Student: The target is a bacterial DUF1444 family protein: MYTYLQNRHLFEEGFTEDGLHSTALANLSLIPYKIHANSNIFSIIAGGDFEASMVLNKHILKYINKHFKCGVVAAIPARDIFAFAPVGEMPALRELNDVVERVGDTQDHPLVKWLIRYDGSHWSRLDG

The starting antibody Fv is: VH: EVHLQQSGPELVKPGASVKMSCKTSGYTSTNSRTHWMKQSHGKSLEWIGGIKTSNGKTTYNQKFKVRATLTVGRSSSTAYMDLRSLTSEDSAVYYCVRPGYQGGKENSVWGAGTTVTVSS VL: DIVLTQSPGSLTVSLGQRATISCRASESVDRYGIFFLHWYQQKPGQSPKLLIYRAYISAFGIPARFNGSGSGTDFALTINPVEADDVATYFCQQTKKRPHTFGGGTKLEIK

The predicted pose of the binder on its target:
Amino acid sequence: MYTYLQNRHLFEEGFTEDGLHSTALANLSLIPYKIHANSNIFSIIAGGDFEASMVLNKHILKYINKHFKCGVVAAIPARDIFAFAPVGEMPALRELNDVVERVGDTQDHPLVKWLIRYDGSHWSRLDG
Amino acid sequence: EVHLQQSGPELVKPGASVKMSCKTSGYTSTNSRTHWMKQSHGKSLEWIGGIKTSNGKTTYNQKFKVRATLTVGRSSSTAYMDLRSLTSEDSAVYYCVRPGYQGGKENSVWGAGTTVTVSS
Amino acid sequence: DIVLTQSPGSLTVSLGQRATISCRASESVDRYGIFFLHWYQQKPGQSPKLLIYRAYISAFGIPARFNGSGSGTDFALTINPVEADDVATYFCQQTKKRPHTFGGGTKLEIK
């Protein structure tokens, strides 16, 4: 229940951050990460504990804004997974949904079961 | 906190069927899947299939699909596996397994296993 | 089906030493840098216990001396230092594709 509500709170509010979170956001920017790319799918690799939280990382958001003018769709089905693709790429959308399905095969309480969209400023749930 | 209780051992003749059960106690998610595994003595594990407890949707290893049937009870707290047309090669321990989550980490919850012995 | 080949079949080490168990997959278990490969421990007479999931992440309650590594098709479980409680058979599993498959196992013994 509260894991779902916490994640819903972050994404239904569009990831807008107030000053109370500024220290946490600065700490996320210090975590080393790599971007894995294959076809039009990108994954953040950061050691297995913080990948999903990296949706708040300023450097990643700047990278997304620079390279994906129409925004991205992302999957964060577990804490160790942040995968994204450009908006409008239907094969990539199907592959992101497949990642969510494979996590669901082996997890009782996935973090976020749906895809999210970044529009250049905010994350929101991708309505289908 | 989640515990899986499996039905007791079965001794049967070739050609028979067995139906074994796996009852979940403790907290459970309606989206959870119960998987069934076979382990012959001294060997590795084989995945038989899985069933989503909320809606009964099944997936099967094609190797077992003809002879295995996975179901859930009306309460969704008990999963069943029916194995038909048994041979001596079906003698094994059969486990039910559910994913678990504890302390921010994944886990898996295994039943103690149901031993099936097929002898003539 | 994805075939997982473990080596060695058995391994004998002294207390306090490092043990390394290999798992090689017949095809990549990768989905976009995410490796759907897991490690289990099974002690005699007991059910398997999850140690490591998605190649690198410790399951709940697993000591830090268990560590997973590898990528693509080649993976390893390292136990360092080995303790007496680690006598068991170890299995890798992939869940990238159905059917889910397991390696043949590696038996660890202490000398």

Tutor: Every structure and binding outcome here is computed, not measured.

Student: Would H:S32T with L:R54F change binding? I number each chain sequentially, prefixing heavy and light chain residues with H: and L: and leaving target residues bare.

Tutor: Yes, predicted binding weakens. Neither design has a reliable pose, so contacts cannot explain why. The start remains our reference, the best design so far.

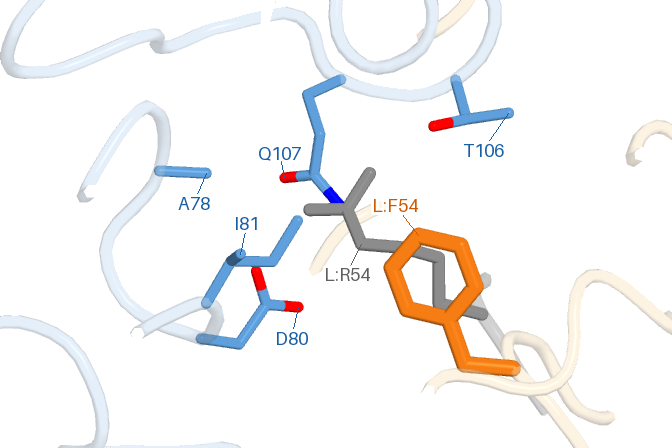
L:R54F is shown with target A78, D80, I81, T106 and Q107, the old side chain gray, the new orange and the target's residues blue. Dashes in these pictures mark polar contacts in a single prediction; the text follows the consensus of the predictions, so the two can differ.

Student: Would H:G104S with L:R31S be worth keeping?

Tutor: Yes, predicted binding improves greatly, making this the reference. A credible pose emerges, with L:S31 hydrogen bonding to R102 and H:S104 making no lasting contact. The old arginine may have repelled R102, though this step cannot separate the two mutations.

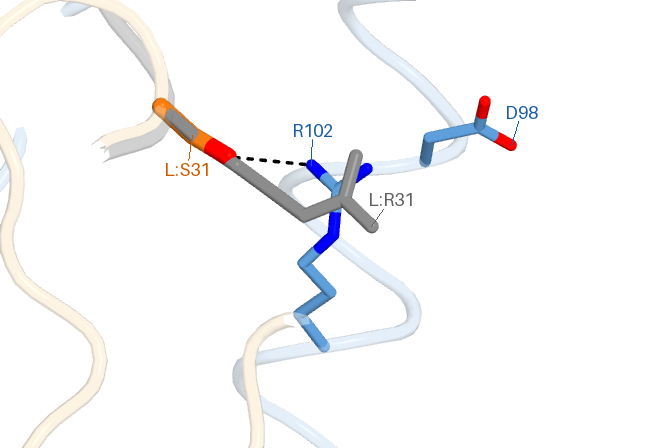
L:R31S is shown with target D98 and R102.

Student: How does the variant with H:S32N, H:R33Q, H:G100R and L:H38S fare?

Tutor: Far worse in the prediction, so the reference stays. H:R33 forms salt bridges with E101 and D105 and rests against G104, whereas H:S32 only grazes D108 and the other two lack steady contacts. The variant has no dependable pose. Removing a positive charge from this acidic patch is a plausible cause.

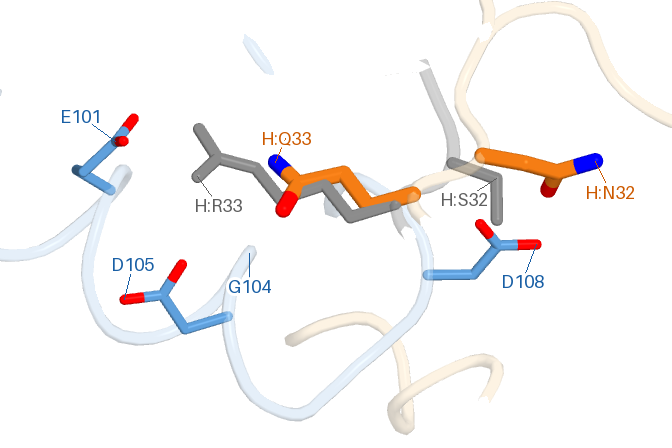
H:R33Q and H:S32N are overlaid on the earlier pose, with target E101, G104, D105 and D108.

Student: What impact do H:E106V and L:K96N have?

Tutor: Predicted binding strength decreases, and the pair is dropped. H:V106 brushes Q107, where glutamate has no steady contact. L:N96 keeps lysine's backbone hydrogen bond to R102 but trades its packing there for another hydrogen bond. L:Y32 switches its hydrogen bond from E95 to D98, and L:F36 leaves V103, so reduced packing may be the cost.

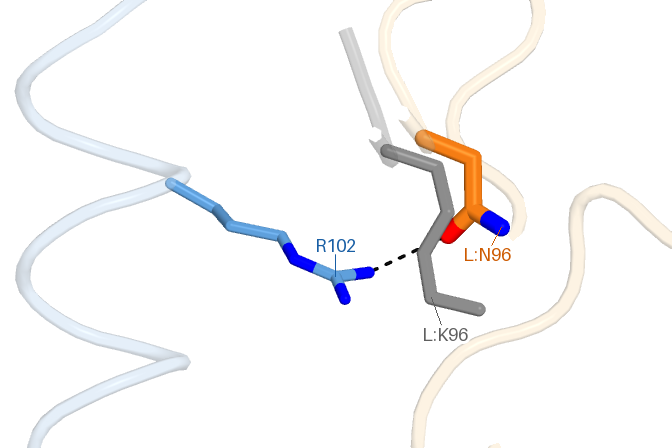
L:K96N is shown with target R102.

Student: Would H:G100V with L:I57L bind any differently?

Tutor: Yes, modelled binding is much weaker, with no reliable pose, so neither stays. In the reference, L:I57 lies against G48 and D80, while H:G100 has no lasting contact. Leucine's different branching might fit poorly, or valine might restrict a loop that needs glycine's flexibility.

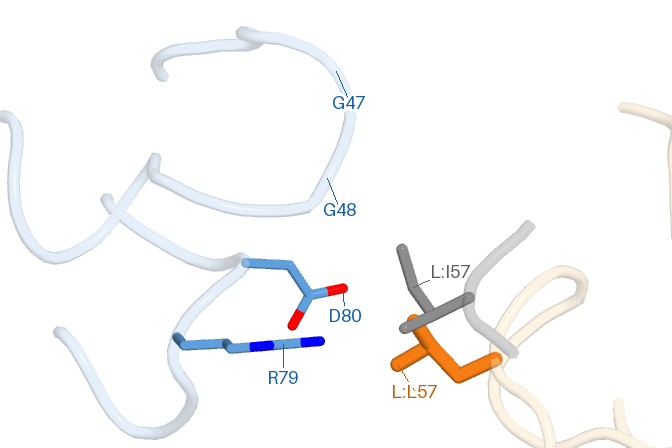
L:I57L is shown with target G47, G48, R79 and D80.

Student: Are H:Q102W and L:S31Y worth adopting?

Tutor: No, predicted binding declines sharply. In the reference, L:S31 hydrogen bonds to R102 and H:Q102 has no steady partner. Two bulky rings may be hard to accommodate, but without a trustworthy variant pose, neither can be singled out.

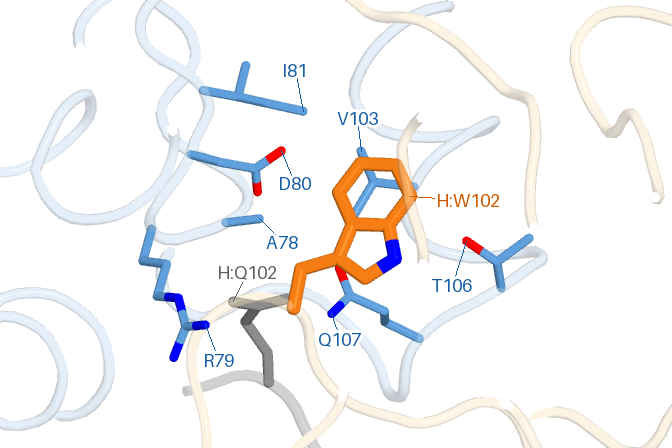
H:Q102W is overlaid on the earlier pose, with target residues including A78, R79, D80 and Q107.

Student: How does combining H:P99Y, H:Y101N, L:S31D and L:Y32L fare?

Tutor: Far worse by prediction, and all four are discarded. In the reference, H:P99 packs against T106, Q107 and D108, H:Y101 against D108, and L:S31 bonds to R102. L:Y32 nestles against N38, I41, E95 and V99, hydrogen bonds to E95, and makes backbone hydrogen bonds to target H36 and S43. The variant finds no clear pose, plausibly because so many contact residues change together.

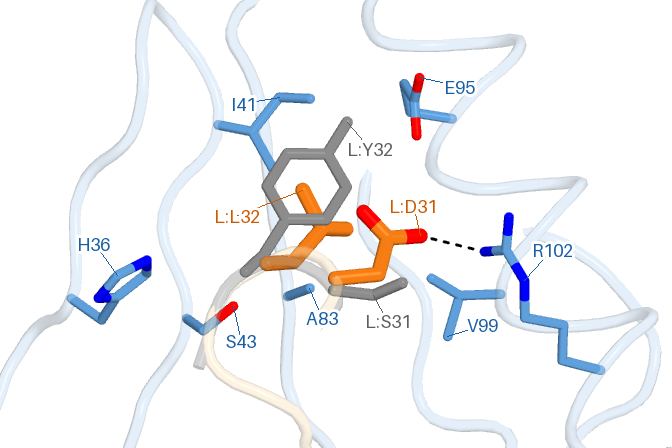
L:Y32L and L:S31D are shown with target residues including I41, S43, E95, V99 and R102.

Student: What do H:Q102M and L:Y53S do to binding?

Tutor: Computed binding strength falls steeply, so the reference holds. The pose becomes uncertain, which the old contacts do not explain: H:Q102 has no steady ones, and framework residue L:Y53 only skims D80 and Q107.

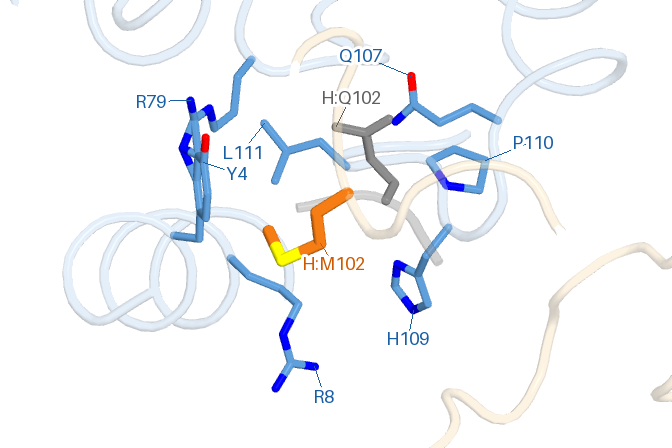
H:Q102M is shown with target residues including R79, Q107, H109 and L111.

Student: Would H:S32P with H:G100Q alter binding?

Tutor: Yes, it is predicted to weaken, so neither is kept. H:P32 packs against D108, which serine only grazes, and H:Q100 gains a light touch there. H:T30 and H:Y101 add hydrogen bonds to D108, and H:Y101 also meets R79. These gains leave the decline unexplained, though adding proline and removing glycine could strain the loops.

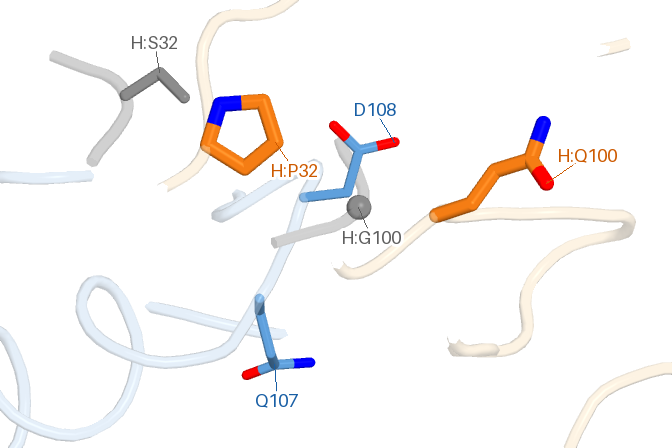
H:S32P and H:G100Q are shown with target Q107 and D108.

Student: Would H:Y101S, L:S31F, L:S58V and L:K96N be worth keeping together?

Tutor: Yes, predicted binding improves, and all four enter the reference. The pose shifts, and L:F31 replaces serine's hydrogen bond with packing against D98, V99 and R102, while L:Y32 leaves V99. H:S101 gives up packing against D108 and grazes H109. L:N96 retains only the backbone bond to R102, and position L:58 still lacks steady contact. A ring covering the helix surface could explain the gain, but no variant isolates it.

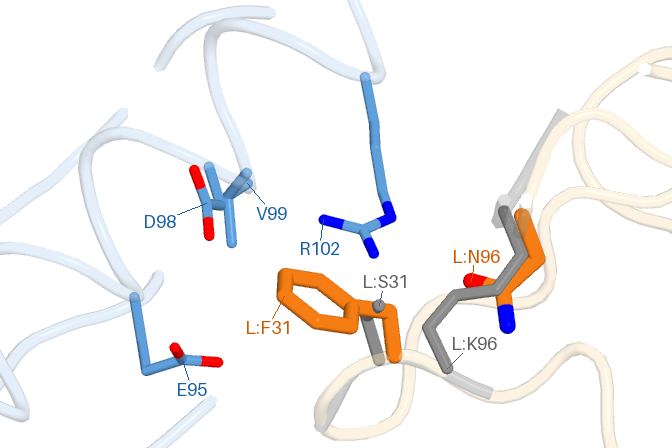
L:S31F and L:K96N are shown with target E95, D98, V99 and R102.

Student: How does H:Q102E with L:F31A fare?

Tutor: Worse in the model, so the reference stands. In a shifted pose, H:E102 exchanges glutamine's packing against A78 for contacts with R79, Q107 and D108, including a salt bridge to R79, but sits near negatively charged D80. L:A31 keeps R102 while losing D98 and V99. Other contacts rearrange too, with H:K52 gaining a salt bridge to E101. Repulsion and lost packing may outweigh the new bridges.

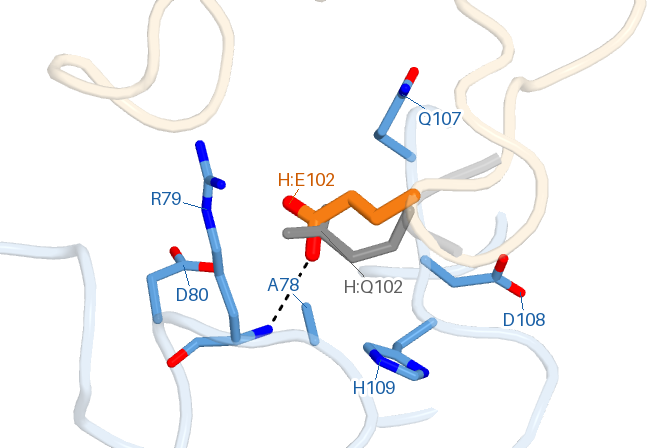
H:Q102E is shown with target A78, R79, D80, Q107, D108 and H109.

Student: What is the impact of H:Q102T with L:R54E?

Tutor: Predicted binding strength drops greatly, and both are rejected. In the reference, H:Q102 rests against A78, while L:R54 forms a salt bridge with D80 and packs against I81. The variant has no settled pose, but glutamate would presumably turn that attraction into repulsion.

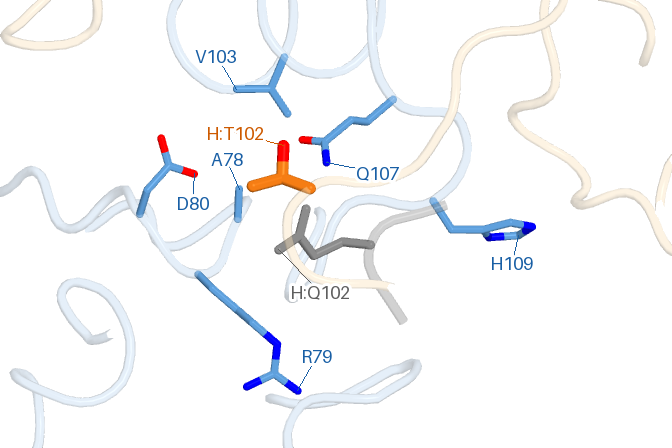
H:Q102T is overlaid on the earlier pose, with target residues including A78, R79, D80 and Q107.

Student: Would H:S32K, H:H35A, H:S101H and L:F36L make a difference?

Tutor: Yes, expected binding is far weaker, so none carries forward. H:A35 loses histidine's hydrogen bond to the D105 backbone, and L:L36 keeps R102 but loses V103. H:H101 packs more closely against H109, and position H:32 stays unengaged. As the pose shifts, H:N31 gains contacts while H:P99, L:R54 and L:I57 each lose some. The two smaller side chains may loosen the overall fit.

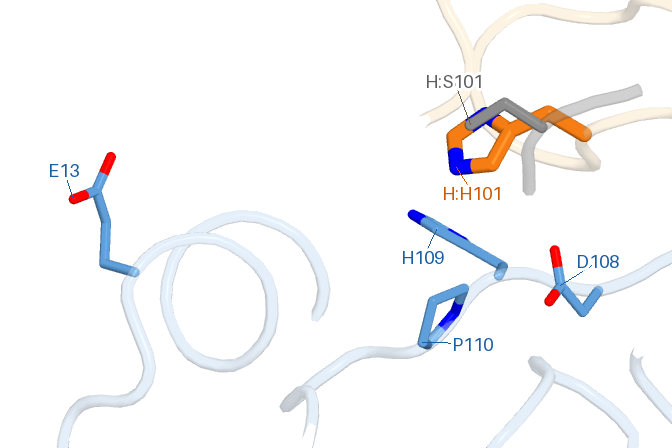
H:S101H is shown with target E13, D108, H109 and P110.

Student: Is H:N31Y with L:A55G worth adopting?

Tutor: Yes, modelled binding improves, giving a new reference. H:Y31 packs against H109, whereas asparagine only brushes K113. Position L:55 has no steady contact either way, but neighboring L:Y56 now meets G47, and H:R33 gains a backbone hydrogen bond to D108. Aromatic packing, a more flexible light chain loop, or both could be responsible.

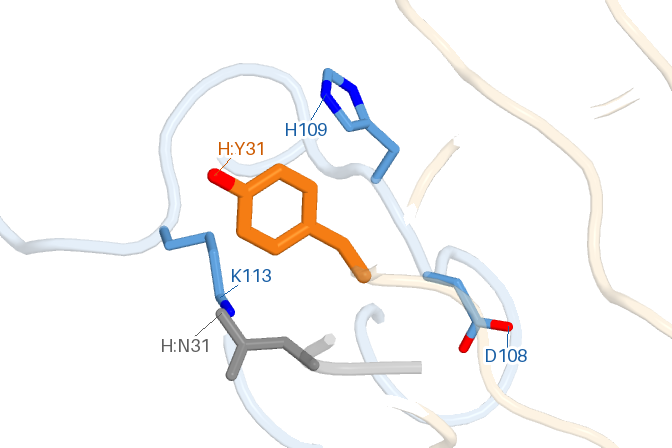
H:N31Y is shown with target D108, H109 and K113.

Student: How does H:S101K with H:G103S fare?

Tutor: About equally in the prediction, so the reference is unchanged. H:K101 swaps faint contacts with Q107 and H109 for one with D108, H:S103 loses glycine's slight touch on H109, and L:F60 gains packing against R79. Both mutated positions appear peripheral in this pose.

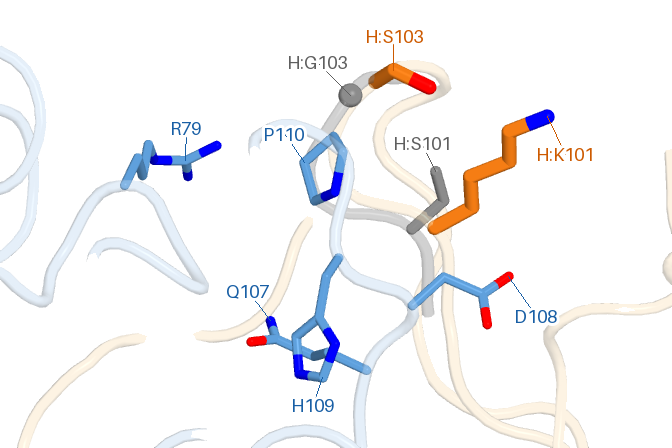
H:S101K and H:G103S are shown with target R79, Q107, D108, H109 and P110.

Student: Which design is best overall?

Tutor: The one from the H:N31Y and L:A55G step, predicted to bind far better than the start. It also carries H:Y101S, H:G104S, L:R31F, L:S58V and L:K96N: VH: EVHLQQSGPELVKPGASVKMSCKTSGYTSTYSRTHWMKQSHGKSLEWIGGIKTSNGKTTYNQKFKVRATLTVGRSSSTAYMDLRSLTSEDSAVYYCVRPGSQGSKENSVWGAGTTVTVSS VL: DIVLTQSPGSLTVSLGQRATISCRASESVDFYGIFFLHWYQQKPGQSPKLLIYRGYIVAFGIPARFNGSGSGTDFALTINPVEADDVATYFCQQTNKRPHTFGGGTKLEIK

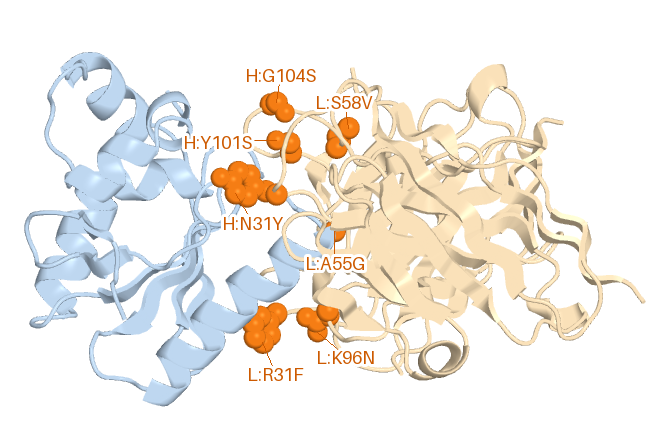
The final complex shows the target in pale blue and the binder in pale orange, with side chains that differ from the start as orange spheres.

Student: What does this target want from a binder?

Tutor: The predictions favor aromatic and hydrophobic side chains along the helical surface from E95 to V103, supplied by L:F31, L:Y32, L:I34 and L:F36, with L:N96 hydrogen bonding to R102. They favor positive partners for acidic residues: H:R33 and L:R98 at D105, supported by hydrogen bonds from H:H35 and L:H100, and L:R54 at D80. Further packing comes from H:P99 across T106 to D108, H:Y31 on H109, and L:Y56 and L:I57 over G47 and G48. Neutral, polar H:Q102 hydrogen bonds to R79 and Q107.

Because mutations come in groups, individual lessons are inferences. Still, the predictions argue against placing like charges beside R102 or D80, shrinking the contacting rings, removing the bridging arginines, or replacing H:G100 or H:Q102, even when a replacement adds contacts.